# A nanobody at the surface of ribosomal protein eS19

The starting design was a nanobody modelled with all three CDR loops against small ribosomal subunit protein eS19 from Aeropyrum pernix. All structures and outcomes here were computed, and none was measured in an experiment.

Target sequence: MVNALEVPADLLIRRVARKLKEKYPQVKPPAWAYFAKTGPHKERPPTDRDWWYVRAASILRKLYKSPEPIGIETFRTIYGGRQNRGSAPEHFRKAGGSVPRKILQQLEEAGLVVKVPGRGRTISPAGRSLLDTTAREIMEELVKTRPELERYL

Starting nanobody: QVQLQESGGGLVQPGGSLRLSCAASGFIFDFYMMGWVRQAPGEGREWVSAITSSDGSAYYADSVKGRFTIARDNVKNTLYLLMDSLKSDDTAVYYCARADDVYVFSADEYDYWGQGTQVTVSS

The two are predicted to dock like this:
Amino acid sequence: MVNALEVPADLLIRRVARKLKEKYPQVKPPAWAYFAKTGPHKERPPTDRDWWYVRAASILRKLYKSPEPIGIETFRTIYGGRQNRGSAPEHFRKAGGSVPRKILQQLEEAGLVVKVPGRGRTISPAGRSLLDTTAREIMEELVKTRPELERYL
Amino acid sequence: QVQLQESGGGLVQPGGSLRLSCAASGFIFDFYMMGWVRQAPGEGREWVSAITSSDGSAYYADSVKGRFTIARDNVKNTLYLLMDSLKSDDTAVYYCARADDVYVFSADEYDYWGQGTQVTVSS
Repeated sequence: MVNALEVPADLLIRRVARKLKEKYPQVKPPAWAYFAKTGPHKERPPTDRDWWYVRAASILRKLYKSPEPIGIETFRTIYGGRQNRGSAPEHFRKAGGSVPRKILQQLEEAGLVVKVPGRGRTISPAGRSLLDTTAREIMEELVKTRPELERYL
Repeated sequence: QVQLQESGGGLVQPGGSLRLSCAASGFIFDFYMMGWVRQAPGEGREWVSAITSSDGSAYYADSVKGRFTIARDNVKNTLYLLMDSLKSDDTAVYYCARADDVYVFSADEYDYWGQGTQVTVSS
């Protein structure tokens, strides 16, 4: 039986992002999100107009992997892009800090995430099902060209 | 079980070039984003570069952009780092690393590491 972590992360995240955009009206970029990606001080211009949904799918996958609830500060570190000779500027870190909070609120409103008071957030059964169902769809497609993978179905 | 083995390091003069290789086994190589992380003596780990599995998109730290090229061969299960215009600041142990996610622009996001290969740039 395939689960969400047994398929390529980038394929899973892209497919889940598409499902979030098309089927979950609670998950949508607020107006200020465009300034976070297109402002004059950003070192990384947005190359994917669907980046909000990609970030939401990535957050959901992180929650799937975690046996414990995750706090917003952890996501700020992951997505804020600390500069260890990397490219994320300090002003983008501030805008990026608002992104995980808003996405988690939207995922909670969509029923995909559960808030654990005092601890953070964890994935809901519906969120887990979304990822696992998407992973099975991906594996069924991969088996068409890589039949050795069929044992995972 | 996951095994990553780097090679290709050595001593080189400033302005020189090196090609690092990383042989991977024990996992489905083209399911994972891969990267290079380096560590100079007495320093923390520094993310250098990463490459996706699906479309081969490459990402670079600003300190190496334009000088280094990451590549992968999904048939040979091998990751490469082509390093041109080497500077003394590039002296470090270079590690091949397997990524656990797609937003992996720091050393902390890699779950498996090789033993490292030494690159020394000196005049």

Numbering runs sequentially along each chain, without an antibody scheme, and every mutation is in the binder. In CDR1, D30 formed a salt bridge with target R146, while F31 lay against target V7, P8, M139, L142 and L149. CDR2 met target D10 and R14 through S53, S54 and D55. In CDR3, the acidic D100, D101 and E109 faced a basic stretch of target helix bearing R61, K62 and K65, and Y103 rested on target V54, R55, S58 and Y79.

Each mutant was made from, and compared with, the best design so far, called the reference.

## The surface around target R146 and D10

The first mutation, D30E, lengthened the acidic side chain that paired with target R146. Computed binding went down. The salt bridge survived and contacts appeared elsewhere, though binder F31 lost touch with target V7. These changes did not clearly explain the result.

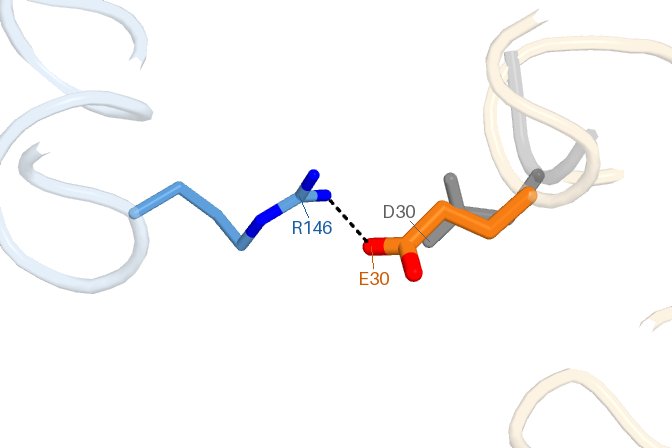
D30E beside target R146, with the old side chain gray, the new one orange and target residues blue. Here and below, any dashes link polar atoms that lie close in one sampled model; a bond that most other predictions lack is treated as absent in the text.

V102A trimmed a valine that sat against target D10 and I13. Predicted binding was essentially unchanged, so valine stayed. Alanine reached the same residues in a shifted pose, with contacts gained and lost elsewhere, suggesting that the extra bulk was dispensable.

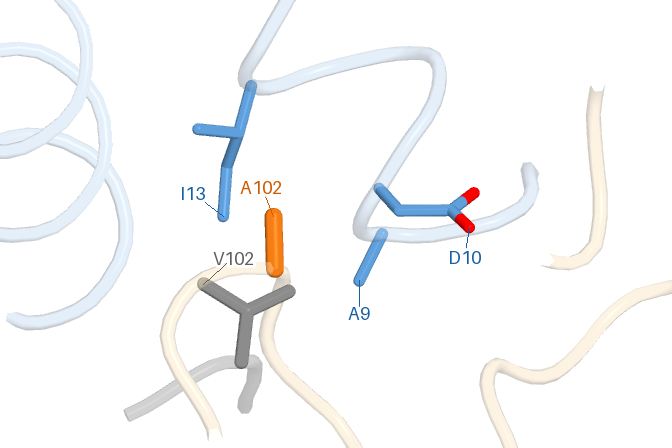
V102A with target A9, D10 and I13.

In CDR2, T52H replaced a threonine that only grazed target D10. This mutant came out ahead in the prediction and became the reference. Histidine formed a hydrogen bond with target D10, and its longer reach toward the carboxylate probably helped in this setting.

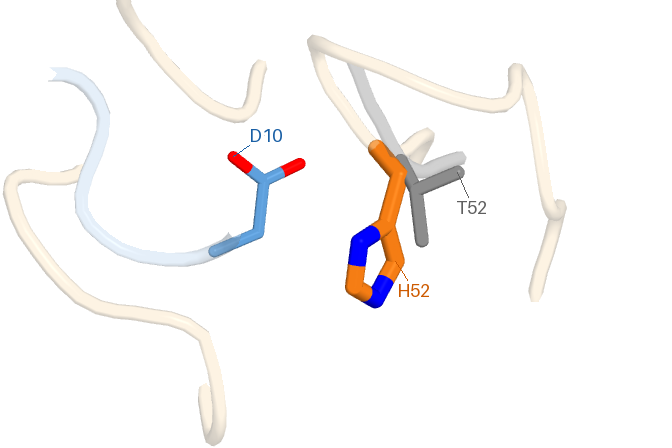
T52H beside target D10.

S54T added a methyl group to a serine whose backbone and side chain both hydrogen-bonded to target D10. Computed binding held about level, and the mutation was set aside. Threonine kept the side-chain bond and leaned on target P8 and L11, perhaps offsetting the missing backbone bond.

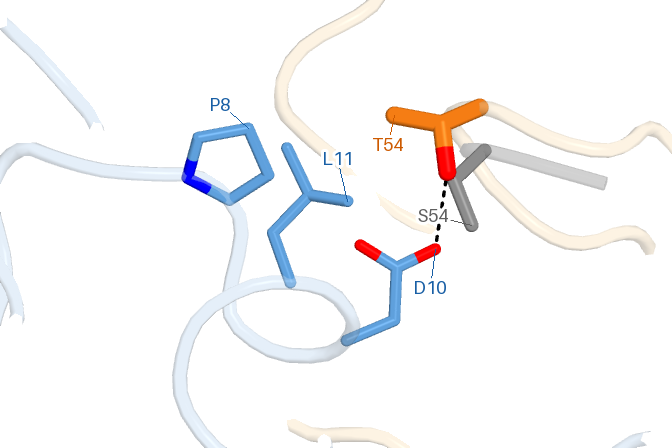
S54T with target P8, D10 and L11.

## The basic helix and its surroundings

The next mutant combined H52R, S54W, Y103Q and E109W. Binder H52 and S54 had bonded to target D10, Y103 had rested on target S58 and Y79, and E109 had skimmed target K62 and I78. It was a poorer predicted binder. In a shifted pose, both tryptophans found packing partners, but Q103 made only faint contact. R52 paired with target D10 while approaching the like charge of target R14. That repulsion or the lost aromatic ring may have hurt, but neither was isolated.

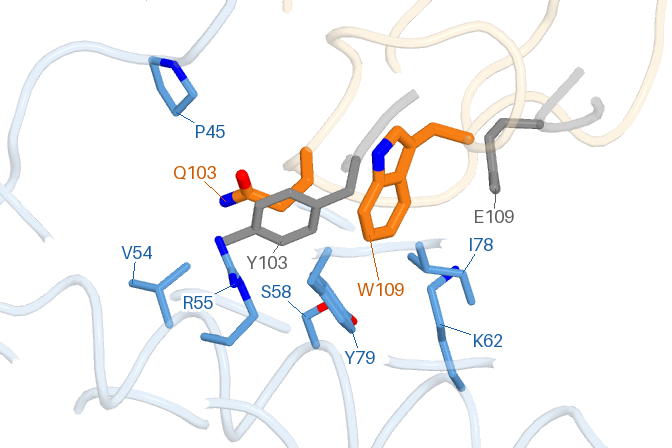
Y103Q and E109W with target P45, V54, R55, S58, K62, I78 and Y79.

D100Q neutralized an aspartate that made salt bridges and backbone hydrogen bonds with target R61 and K65. Predicted binding was reduced. Glutamine retained only the backbone bond to R61, which suggests that negative charge mattered against this basic patch.

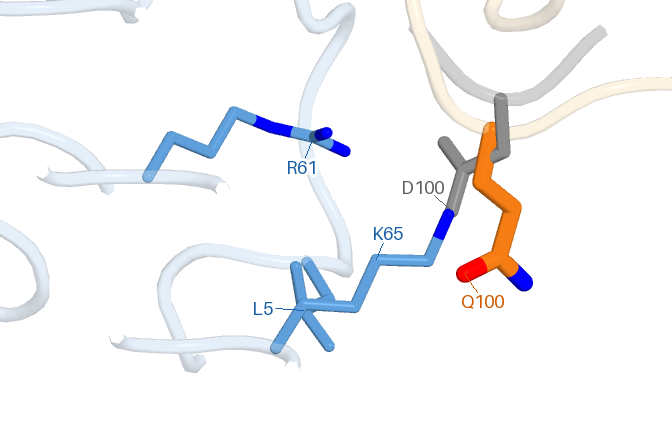
D100Q with target L5, R61 and K65.

## CDR1, CDR2 and the interface rim

D30E, H52T, S57T and E109D came together. Binder D30 had paired with target R146 and H52 had bonded to target D10, whereas S57 had no lasting partner and E109 only light contacts. Predicted binding stayed about the same, and the reference stood. The pose moved, with E30 holding target R146 but nearing the acidic target E148, and T52 losing the hydrogen bond. New contacts, including a bond from binder D101 to target S58, may have compensated.

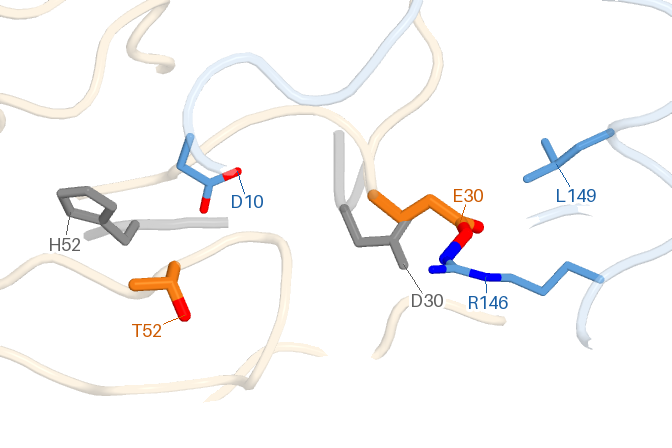
D30E and H52T with target D10, R146 and L149.

A related mutant carried I28L, D30E, H52T and S54T. Binder I28 had brushed target R146, L149 and Y152, D30 had paired with target R146, and H52 and S54 had bonded to target D10. Computed binding went up, and all four mutations entered the reference. In a shifted pose, L28 settled on target L149 and E30 kept the salt bridge, while neither threonine held a steady contact. Leucine's hydrophobic packing is a plausible cause, but no single mutation can take the credit. D30E, unfavorable alone, was evidently acceptable in this company.

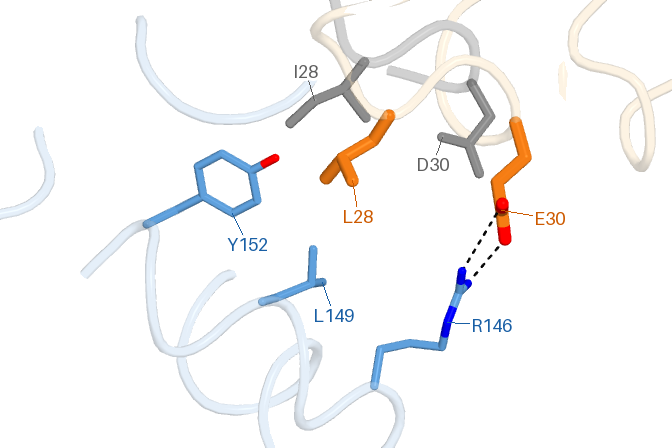
I28L and D30E with target R146, L149 and Y152.

F105Y added a hydroxyl to a CDR3 ring that had no consistent target partner. The prediction showed no real change in binding, so phenylalanine remained. Tyrosine lay against target R82, and binder E46 paired with target R85, but these additions apparently contributed little.

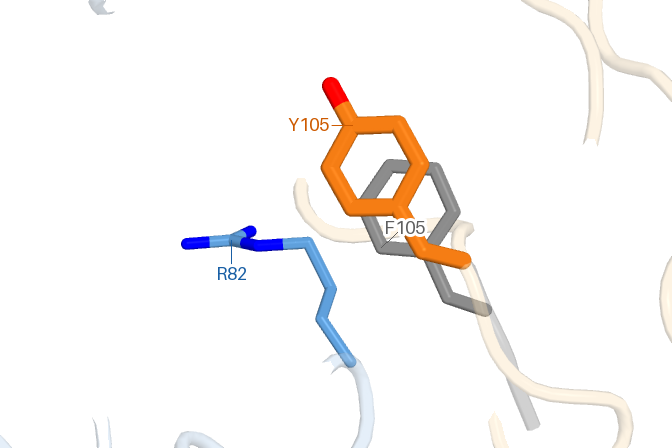
F105Y beside target R82.

L28I, E30D, M33T and S57T were then combined. Binder L28 had rested on target L149, E30 had paired with target R146, M33 had grazed target D10, and S57 had lacked a stable contact. The mutant came out behind in the prediction. As the pose shifted, D30 kept the salt bridge and T33 hydrogen-bonded to target D10, but I28 only brushed target R146. Binder F31 and Y32 also left target L11 and P8, respectively, so looser CDR1 packing may have been responsible.

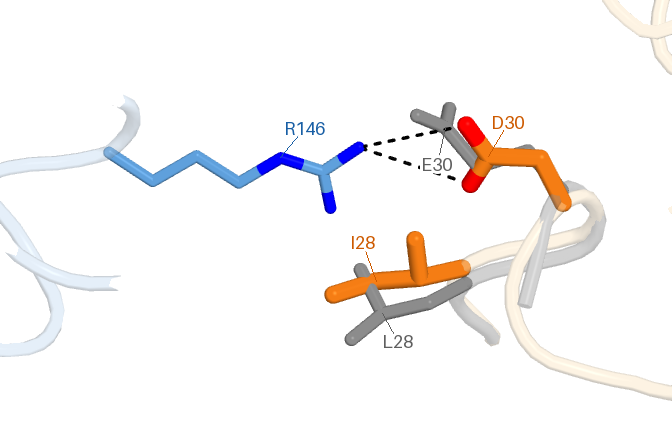
L28I and E30D near target R146, with the old binder laid onto the new pose.

A58P, A107V and D108N changed residues with no steady hold on the target, while the accompanying E109D shortened a glutamate that now paired with target K62. Computed binding was about the same, and none was kept. The first three positions stayed uninvolved, and D109 merely skimmed target R82. The lost salt bridge may have been minor, or balanced by new packing of binder V102 against target R14 and V54.

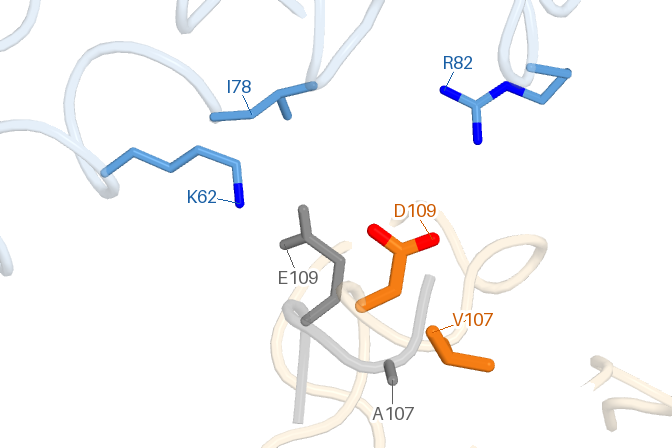
E109D and A107V with target K62, I78 and R82.

## Aromatic and acidic contacts

Another mutant joined F31D, D100Y, D101F and Y103F. Binder F31 had lain against target P8, L11 and L142, while D100 and D101 had made salt bridges to the basic helix. Y103 had packed against target V54, R55, S58 and Y79 and hydrogen-bonded to R55. Predicted binding was sharply reduced. The nanobody could not be placed reliably, so no new contacts could be read. Removing complementary charges and a hydrophobic ring together was probably too disruptive, although the individual costs were not separated.

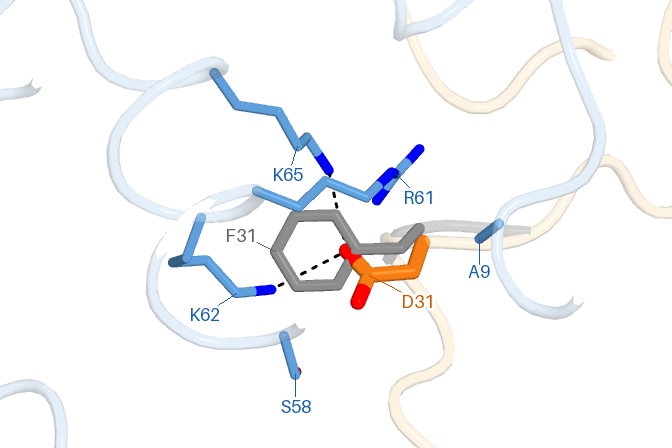
F31D with target A9, S58, R61, K62 and K65, with the old binder laid onto the new pose.

Y103W enlarged the ring that lay on target V54, R55, S58 and Y79 and bonded to the backbone and side chain of R55. It was probably a poorer predicted binder. Tryptophan kept the packing, extended it to target P45 and P46, and bonded to the P45 backbone. The bonds to target R55 disappeared, and broader coverage may not have repaid their loss.

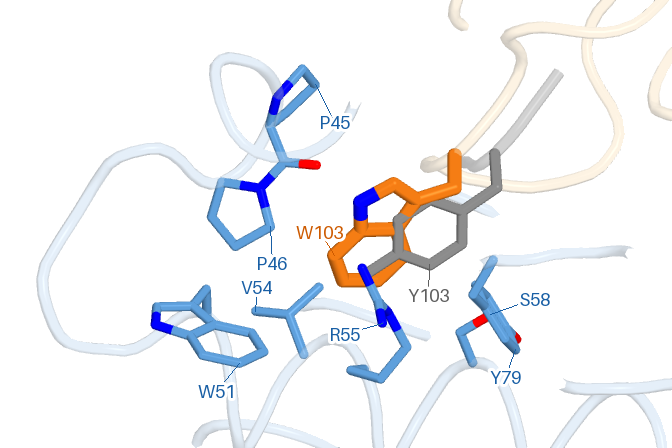
Y103W with target P45, P46, W51, V54, R55, S58 and Y79.

Y103D exchanged the same tyrosine, with its packing and its bonds to target R55, for a short acid. Computed binding fell. The pose shifted, leaving aspartate in only glancing contact with target R55, P89 and F92. Despite the nearby arginine, this site seemed to favor a hydrogen-bonding ring over a negative charge.

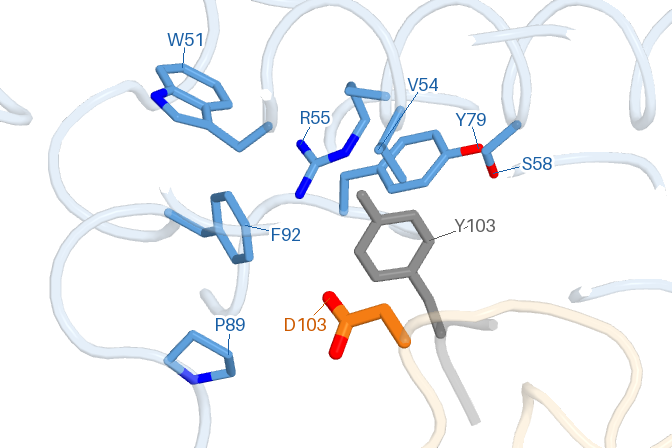
Y103D with target W51, V54, R55, S58, Y79, P89 and F92.

E109Y put an aromatic ring in place of the glutamate paired with target K62. Predicted binding was probably reduced. Tyrosine bonded to the backbone of target I78, while binder F31 lost target L11 and binder Y103 lost target S58. Since the earlier mutant containing E109D had tolerated losing the salt bridge, the added bulk and accompanying shift in pose may have mattered more than charge.

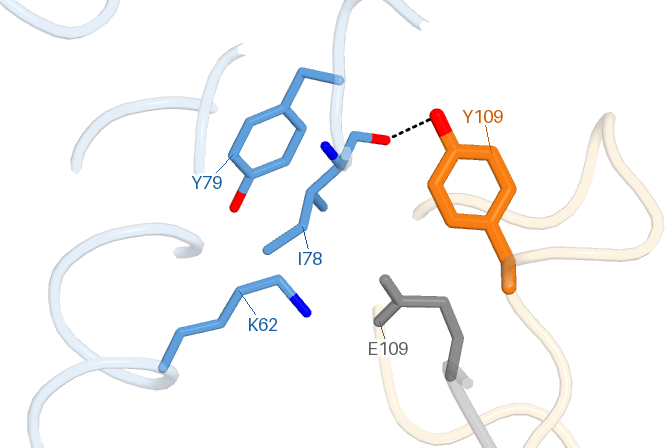
E109Y with target K62, I78 and Y79.

## CDR1 against the ends of the target chain

F31D was next made alone, replacing the ring that touched target P8, L11 and L142. This mutant came out far behind in the prediction. In a shifted pose, aspartate still touched target P8 and made a backbone hydrogen bond with target A9, but reached neither leucine. A small, charged group is costly to strip of water and was probably a poor match for this nonpolar patch.

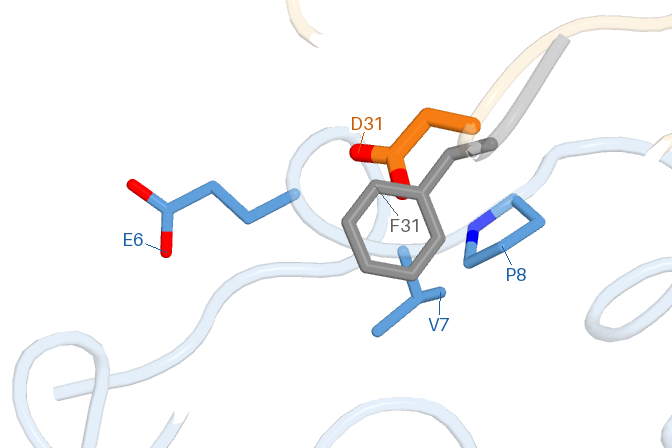
F31D near target E6, V7 and P8, with the old binder laid onto the new pose.

L28F introduced a larger, aromatic side chain where leucine had rested on target L149. The mutation was predicted to improve binding and was kept. Phenylalanine spread across target R146, E148 and L149, while binder F31 traded target P8 and L11 for target T145 and R146. The broad ring probably helped by covering both the leucine and the carbon portions of the nearby charged side chains.

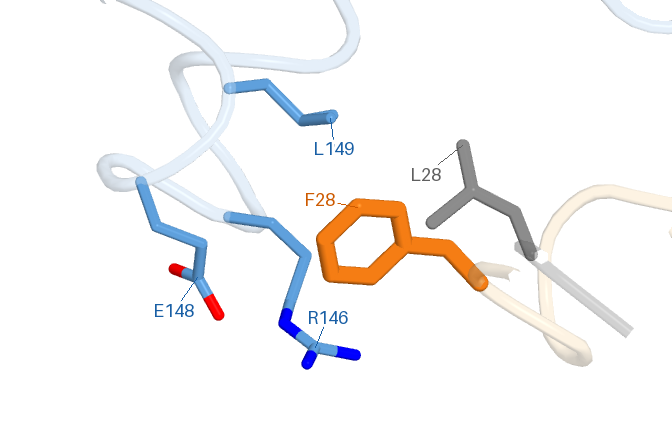
L28F with target R146, E148 and L149.

## The whole interface

The L28F mutant was the best design overall, a far better predicted binder than the start, with a confidently modelled interface. It differed from the start by I28F, D30E and S54T.

Final nanobody: QVQLQESGGGLVQPGGSLRLSCAASGFFFEFYMMGWVRQAPGEGREWVSAITSTDGSAYYADSVKGRFTIARDNVKNTLYLLMDSLKSDDTAVYYCARADDVYVFSADEYDYWGQGTQVTVSS

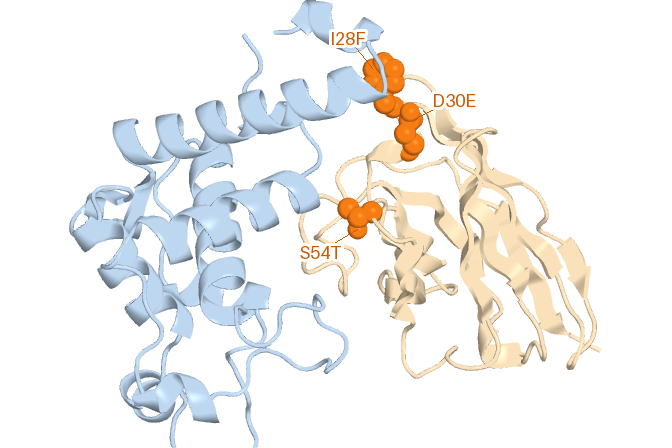
The final complex, with the target pale blue, the binder pale orange and side chains that differ from the start as orange spheres.

In CDR1, the predictions favored aromatic side chains at binder positions 28 and 31, covering the target surface from L142 to L149. An acid at position 30 consistently paired with target R146, though glutamate showed no advantage of its own.

In CDR3, they favored a negative charge at position 100, facing target R61 and K65, and tyrosine at 103, which combined packing with hydrogen bonds to target R55. Binder D101 and E109 both paired with target K62, although D101 was never changed alone and the E109 bridge appeared expendable. Positions 54, 102 and 105 tolerated conservative changes, and histidine at 52 helped in one setting without being required.

The predictions argued most strongly against an acid at binder position 31. They also disfavored neutralizing position 100 or replacing the ring at 103 with a small polar group and, less certainly, placing tryptophan at 103 or a bulky aromatic at 109.